# A minibinder on a leucine-rich repeat protein from Rhynchospora

The surface this binder covers runs from a helical stretch near the start of the target chain, through a loop, to a short strand. It mixes nonpolar side chains with charged ones. The target is an R13L1/DRL21-like LRR repeat region domain-containing protein from Rhynchospora, and the sequence may represent just one domain of it.

Target: MYADSRALSLISDIGQLTDLQELNVFHVRKERGYKITELKNMRMLSGELRIMGIENVSNKEEARDANLTEKKNIDILGLYHEPSNKPDSREILQALQPHPDLKELIISGYEGCSLPEWFQELTSIQKIIVENCPKLESMAGLPPILEKLSIQKCSKELMEQCSEIGAQWLNIKHVQRIFVGEQQIK

The starting binder has 66 residues in three helices, of which the first and third face the target.

Starting design: SIKERIKLVKEVVEEMLKEVEENGGEKFSKKQVEKLKKILELTKKPPEKTTPEEVNEIFYLLYNLQ

Computed backbone of the complex, before any changes:
């Protein structure tokens, strides 16, 4: 308890460190100084960024203020959501559009029924991992050029539909390599 | 600045580790103490000589301390 309080204070207002080039993991909290908006001016971040606690983003305006579209040096982005049953999960994810130069994307725990529209804007993307998205009903909207797609721990129905005879095949068959669960199916 | 923040991290982590020695480990798990000790090791050299990789490790450990 007390260690968390003082350790937590050390990471408060991290957005003031605008020169920071590597953070790797950022945990979103609802409290001032720990919101996703701390990322707003951290334009020098590079390499890998994993954002935990997306369920703690209050609204689409707060998500948009993270300014992920201007973080041109991030190659790998992970967006992690714990169960929250918030009704605006898709709006939040829509507002977290990354820079189009992104190479790899991980979406975990997203509670929307469909993929965000900006997936189609990812012109440099090489790999997408969609994991633990329990309400996702369709893989429509993937980038037209994609080297690797991994679908893990989603609904049984969606994952079964991602076979060559399944309803989602037309949405994913253009991808060079496809993994569903632990099985490579293309 | 990053330098000022690293200096503060060192000071606070030193205080936390002194409390572990004086009050026992009931406030902090063994894993938490190990992470605090690693942070202290990474902050021993002057902040201006701390590499970007070391800064990242320091904040990674802080973010995962809980």
């Amino acid at each position: 308890m007390y260690a968390d309080s003082r350790a937590l204070s050390l990471i408060s207002d991290i957005g003031q460190l605008t020169d920071l080039q590597e953070l790797n993991v950022f945990h979103v909290r609802k409290e001032r100084g720990y919101k996703i908006t701390e990322l707003k001016n951290m334009r020098m971040l590079s390499g890998e960024l994993r954002i935990m606690g997306i369920e703690n983003v209050s609204n689409k305006e707060e998500a948009r203020d993270a300014n992920l579209t201007e973080k041109k040096n991030i190659d790998i982005l992970g967006l992690y959501h714990e169960p929250s049953n918030k009704p605006d999960s898709r709006e939040i994810l829509q507002a977290l559009q990354p820079h189009p130069d992104l190479k790899e994307l991980i979406i975990s725990g997203y509670e929307g029924c469909s993929l965000p529209e900006w997936f189609q804007e990812l012109t440099s993307i090489q790999k997408i991992i969609v994991e633990n998205c329990p309400k996702l009903e369709s893989m429509a909207g993937l980038p037209p050029i994609l080297e690797k797609l991994s679908i893990q721990k989603c609904s049984k129905e969606l994952m079964e539909q991602c076979s060559e005879i399944g309803a989602q095949w037309l949405n994913i068959k253009h991808v060079q390599r496809i993994f569903v669960g632990e099985q490579q199916i293309k | 600045s990053i330098k000022e923040r690293i200096k503060l991290v060192k000071e606070v982590v030193e205080e936390m580790l002194k409390e572990v020695e004086e009050n026992g480990g009931e406030k902090f798990s063994k894993k938490q103490v190990e992470k605090l000790k690693k942070i202290l090791e990474l902050t021993k050299k002057p902040p201006e000589k701390t590499t970007p990789e070391e800064v990242n490790e320091i904040f990674y450990l802080l973010y995962n301390l809980q």

All structures here are computed models, so every effect on binding is a prediction and none is a measurement. Each candidate carries one or more mutations in the binder and is compared with the best design so far, initially the starting design.

## The third helix and the binder's loops

The first candidate changes phenylalanine 28 to methionine, phenylalanine 59 to aspartate and tyrosine 63 to glutamine. Phe28 has no lasting target contact, Phe59 rests on the target's Ile14 and Leu17, and Tyr63 lies against its Ile11, Leu23, Val25, Phe26 and His27. The combination is predicted to be harmful, and it yields no reliable bound structure. Replacing two aromatic rings with polar groups probably leaves nonpolar surface poorly covered, though the blame cannot be divided.

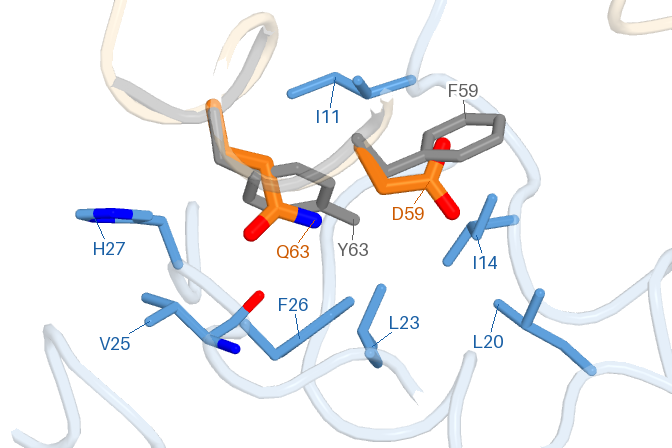
Tyrosine 63 to glutamine and phenylalanine 59 to aspartate, overlaid on the earlier pose near target Ile11, Ile14 and Phe26, with old side chains gray, new ones orange and target residues blue. These views use one predicted model apiece and draw its polar contacts as dashes; some don't hold up in repeat predictions, and the text doesn't count them.

The next changes methionine 16 to leucine, asparagine 56 to serine and asparagine 64 to isoleucine. Met16 grazes the target's Arg6, Asn56 leans on its Glu22, and Asn64 makes no regular contact. The result is a large predicted loss, with the binder's placement uncertain. Serine may be too short to stand in for Asn56, but either of the other mutations could be responsible.

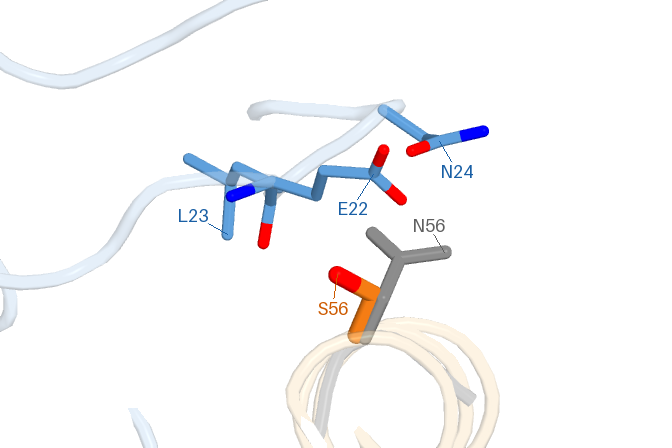
Asparagine 56 to serine, overlaid on the earlier pose beside target Glu22, Leu23 and Asn24.

Serine 29 to valine alters a loop residue that stays off the target. It is predicted to be harmless but brings no gain, so it is not kept. Valine also stays clear. Elsewhere, the binder's Asn56 and Phe59 pick up target Leu20, while Arg5 loses target Leu17 and Asn56 loses target Glu22, shifts that seem to balance out.

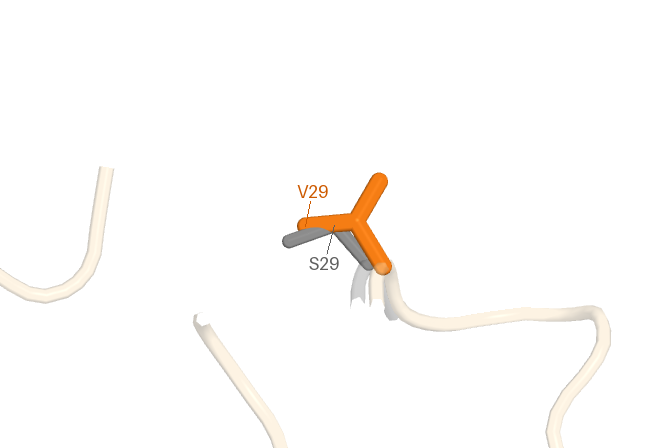
Serine 29 to valine, with the old binder overlaid on the new pose and no target residue close enough to show.

## Around the target's Arg6

Glutamate 19, on the first helix, forms a salt bridge with the target's Arg6. The candidate with glutamate 19 to glutamine underperforms in silico and has no dependable pose. Glutamine keeps nearly the same shape without the charge, which suggests that the charge itself matters.

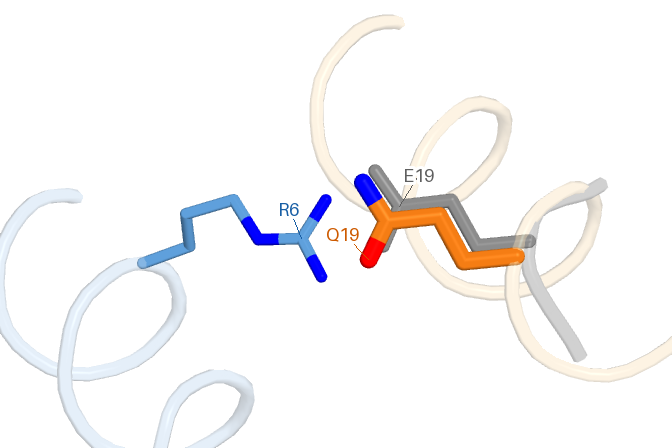
Glutamate 19 to glutamine, overlaid on the earlier pose beside target Arg6.

Glutamate 19 to tyrosine puts an aromatic ring in place of the same salt bridge partner. This is a much poorer predicted binder, and its position on the target is unresolved. A ring can stack against arginine, but here it apparently fails to replace the ion pair, and its bulk may add to the cost.

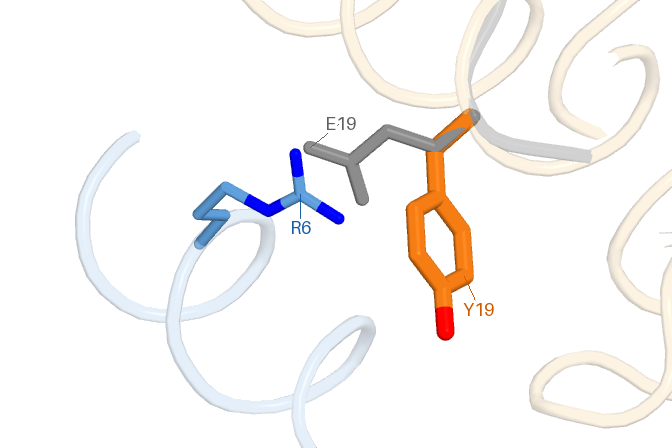
Glutamate 19 to tyrosine, overlaid on the earlier pose beside target Arg6.

Glutamate 19 to methionine offers the target's Arg6 a flexible, nonpolar neighbor instead of an acid. A predicted loss follows, again without a trustworthy complex. All three replacements lack a negative charge, which is the simplest explanation for their shared direction.

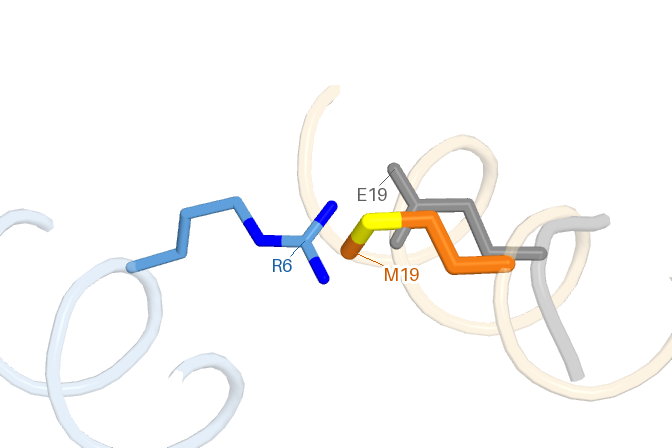
Glutamate 19 to methionine, overlaid on the earlier pose beside target Arg6.

## Across the two contact helices

Another candidate combines serine 1 to glutamate, glutamate 15 to threonine and phenylalanine 59 to isoleucine. Ser1 brushes the target's Leu17, Glu15 just reaches its Arg6, and Phe59 covers its Ile14 and Leu17. The set is predicted to be harmful, and no clear binding arrangement emerges. Isoleucine is nonpolar but may not fill the space of a ring, and the removal of an acid near Arg6 could also contribute.

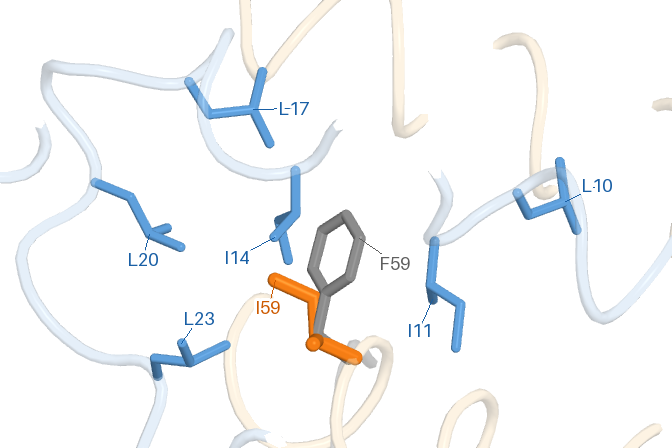
Phenylalanine 59 to isoleucine among target Leu10, Ile14, Leu17 and Leu23.

Methionine 16 to phenylalanine, glutamate 19 to tyrosine and asparagine 56 to tyrosine come together next. The old residues respectively skim the target's Arg6, pair with its charge and touch its Glu22. This candidate underperforms in silico and cannot be placed with confidence. The missing salt bridge is a likely factor. The loss is smaller than with Tyr19 alone, for reasons the structures leave open.

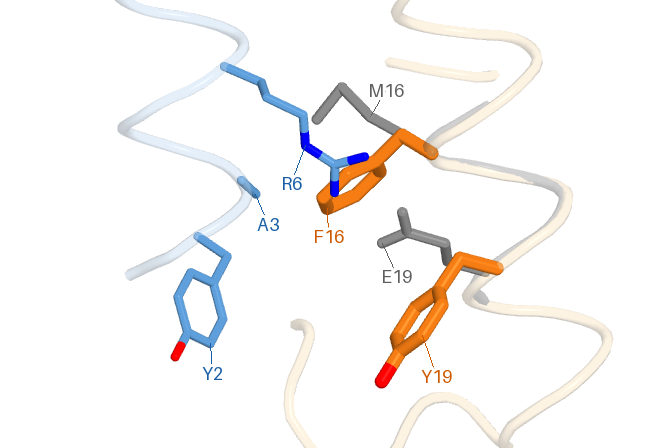
Methionine 16 to phenylalanine and glutamate 19 to tyrosine, overlaid on the earlier pose near target Tyr2, Ala3 and Arg6.

On the third helix, phenylalanine 59 to histidine is joined by tyrosine 63 to phenylalanine and leucine 65 to valine. Phe59 and Tyr63 cover the nonpolar patch running from the target's Ile11 to its Phe26, while Leu65 lightly touches its Ala7. The outcome is a predicted loss with an uncertain pose. Keeping rings at 59 and 63 is not enough in this combination. Histidine's polarity, the missing hydroxyl or valine's shorter reach could each matter.

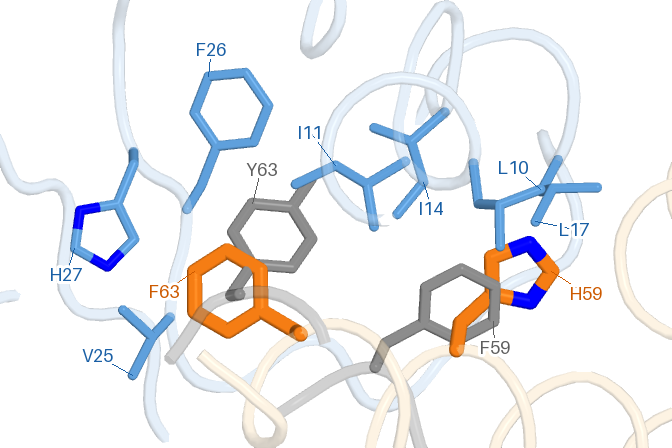
Tyrosine 63 to phenylalanine and phenylalanine 59 to histidine near target Ile11, Ile14, Leu17 and Phe26.

Glutamate 11 to lysine reverses the charge of a first-helix residue with no persistent target contact. It is predicted to be very harmful, and the complex is poorly defined. Direct contacts do not explain this. The reversal might disturb charge pairing within the binder or weaken its long-range attraction to the target's Arg6.

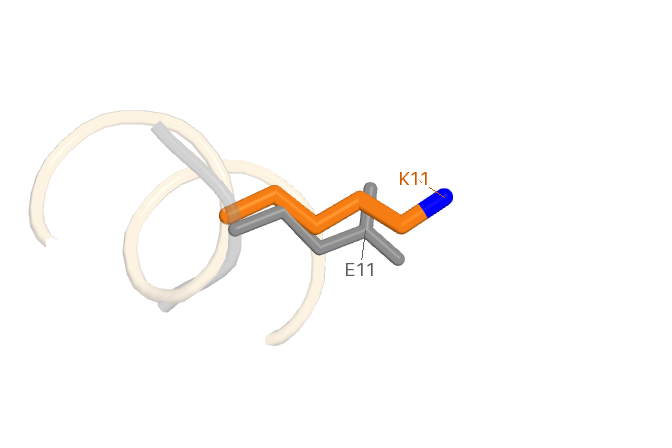
Glutamate 11 to lysine, overlaid on the earlier pose, with no target residue close enough to show.

## The target helix from Ala7 to Ile14

Arginine 5 to tyrosine replaces a side chain that hydrogen bonds to the backbone of the target's Leu10 and Ser12 and lies against its Leu17. The candidate is a poorer predicted binder, with no well-supported pose. Arginine's long arm ends in several hydrogen bond donors suited to backbone carbonyls, an arrangement tyrosine probably cannot reproduce.

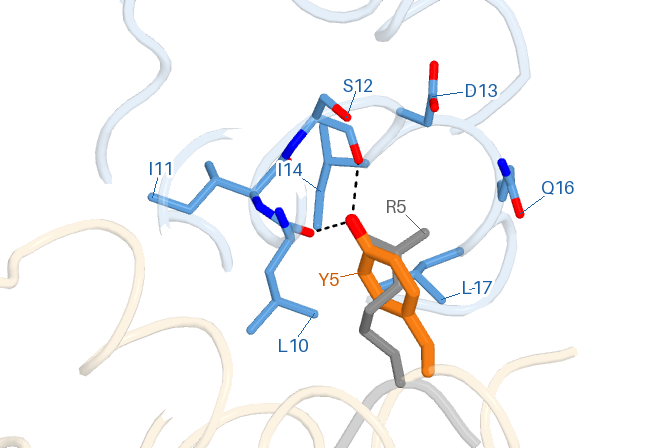
Arginine 5 to tyrosine near target Leu10, Ser12 and Leu17.

The following candidate carries glutamate 15 to aspartate, leucine 62 to phenylalanine and glutamine 66 to methionine. Glu15 is at the fringe of the target's Arg6, Leu62 sits on its Leu10, and Gln66 has no settled partner. Together they give a predicted loss and an unreliable placement. A ring may crowd Leu10, or the shorter acid may fall short of Arg6, but neither effect is tested alone.

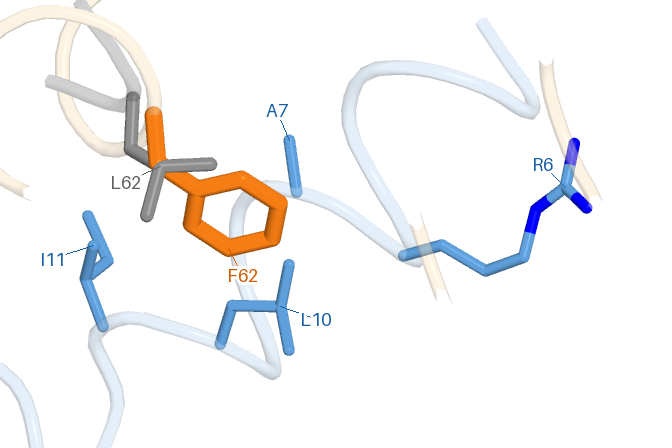
Leucine 62 to phenylalanine, overlaid on the earlier pose near target Ala7, Leu10 and Ile11.

Arginine 5 to leucine is combined with lysine 27 to tyrosine and leucine 62 to alanine. Arg5 bonds to the target's backbone, Lys27 sits in a loop without regular contact, and Leu62 meets the target's Leu10. The candidate underperforms in silico, and its binding mode is unclear. Leucine cannot make arginine's side-chain hydrogen bonds and alanine covers little surface, so both may loosen the hold around Leu10.

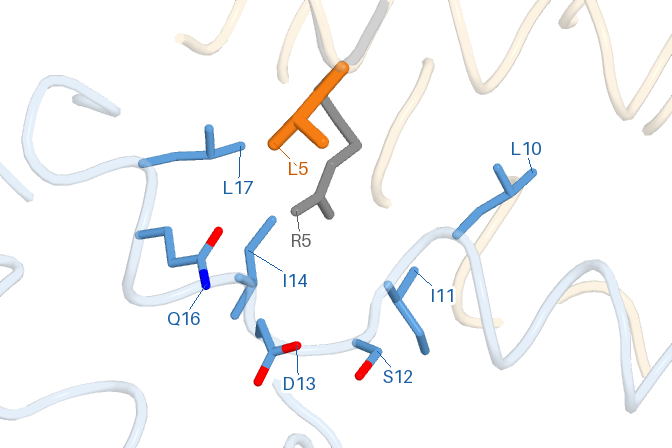
Arginine 5 to leucine, overlaid on the earlier pose near target Leu10, Ser12 and Leu17.

Leucine 65 to aspartate changes a residue in only glancing contact with the target's Ala7. The predicted loss is large, and no convincing complex forms in the model. So light a contact hardly accounts for it. A charge may be costly beside this nonpolar surface, or leucine may help hold the binder's own helices together.

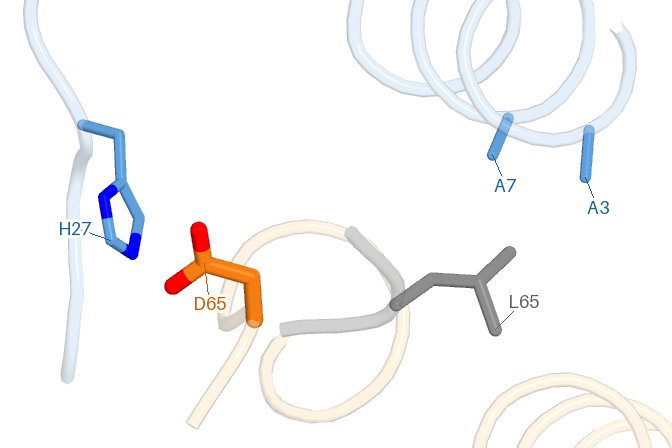
Leucine 65 to aspartate, overlaid on the earlier pose near target Ala3, Ala7 and His27.

Valine 12 to isoleucine accompanies lysine 27 to aspartate and phenylalanine 59 to glutamine. Val12 nestles against the target's Arg6 and Leu10, Lys27 has no steady partner, and Phe59 lies on the target's Ile14 and Leu17. This set is predicted to be harmful and leaves the pose in doubt. Every candidate that replaces Phe59 fares worse, which suggests the ring matters, although each carries other mutations too.

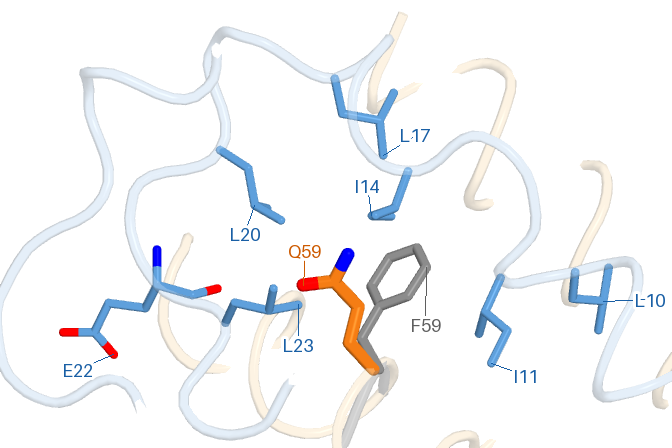
Phenylalanine 59 to glutamine, overlaid on the earlier pose among target Ile14, Leu17, Leu20 and Leu23.

Leucine 8 to glutamine makes a polar residue of one that presses against the target's Leu10. The candidate outperforms the starting design in silico by a wide margin and becomes the best design so far. Gln8 only grazes Leu10, while the binder's Phe59 now reaches target Leu23 and its Glu53 comes near the similarly charged target Glu22. These contacts do not clearly explain the gain. Position 8 may lie at the rim, where a polar side chain suits the solvent and lets the helices settle differently.

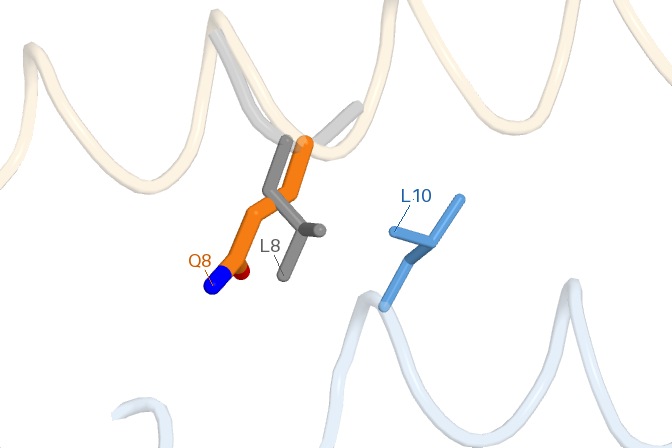
Leucine 8 to glutamine beside target Leu10.

## The binder's periphery and third helix

With Gln8 in place, a candidate adds lysine 35 to leucine, proline 47 to alanine and glutamine 66 to valine. None of the old residues has a sustained target contact. The result is a large predicted gain, and this becomes the best design so far, with all three mutations kept. Leu35 and Ala47 remain off the target, but Val66 settles on the target's Ala7 and Leu8, and the binder's Leu65 now rests firmly on Ala7. Added nonpolar coverage is a plausible cause, though the other two mutations could help by stabilizing the fold.

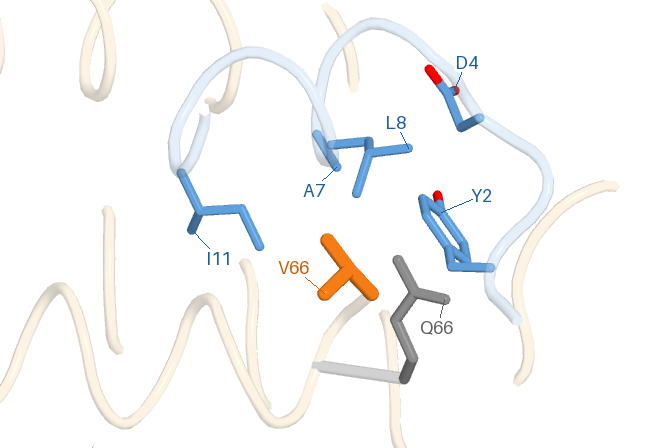
Glutamine 66 to valine near target Ala7, Leu8 and Ile11.

On that background come valine 55 to serine, tyrosine 60 to glycine and leucine 65 to isoleucine. The old residues lie against the target's Leu20, Val25 and Ala7, respectively. The candidate is a far poorer predicted binder, lacks a credible pose and is not kept. Serine and glycine both remove nonpolar surface, and glycine may also destabilize the helix, but their separate effects are unknown.

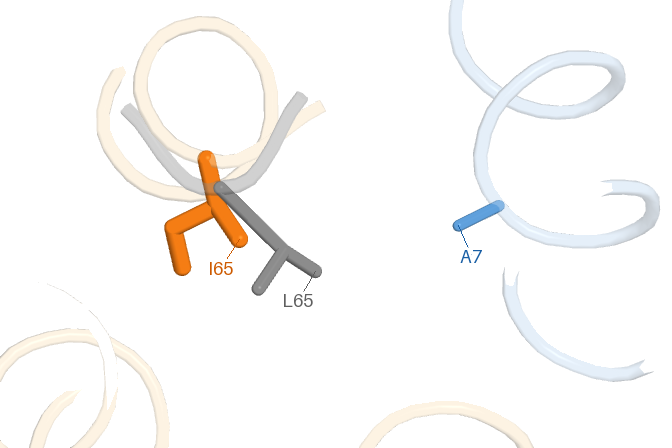
Leucine 65 to isoleucine beside target Ala7.

## The whole interface

The best design overall carries leucine 8 to glutamine, lysine 35 to leucine, proline 47 to alanine and glutamine 66 to valine. It is a much better predicted binder than the starting design, and its interface is modeled with confidence.

Final design: SIKERIKQVKEVVEEMLKEVEENGGEKFSKKQVELLKKILELTKKPAEKTTPEEVNEIFYLLYNLV

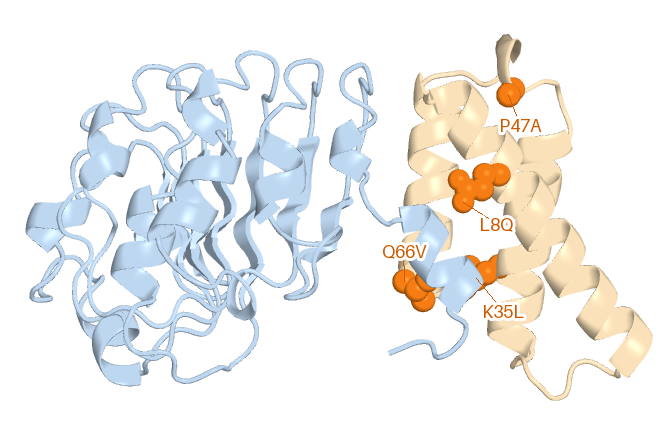
The final complex, with the target pale blue, the binder pale orange and side chains that differ from the start shown as orange spheres.

The predictions favor a nonpolar center held by specific polar contacts. On the first helix, the binder's Val9 and Val12 cover the target's Leu10, and Arg5 donates hydrogen bonds to the target's backbone. Position 19 needs a negative charge for the target's Arg6, which Glu15 also pairs with in the final model. At position 8, glutamine is favored over leucine.

On the third helix, the predictions favor keeping Phe59 over the target's Ile14, Leu17 and Leu23, and Tyr63 over its Ile11, Val25, Phe26 and His27. The binder's Val55, Tyr60 and Leu62 extend this coverage, Asn56 hydrogen bonds to target Asn24, and nonpolar residues at 65 and 66 cover target Ala7. Most of this evidence comes from combined mutations and is less certain for any one position.

The single mutations give the clearest warnings. The predictions disfavor neutralizing Glu19, replacing Arg5 with tyrosine, putting an acid at position 65, and making position 11 positive, even though that residue has no steady contact with the target.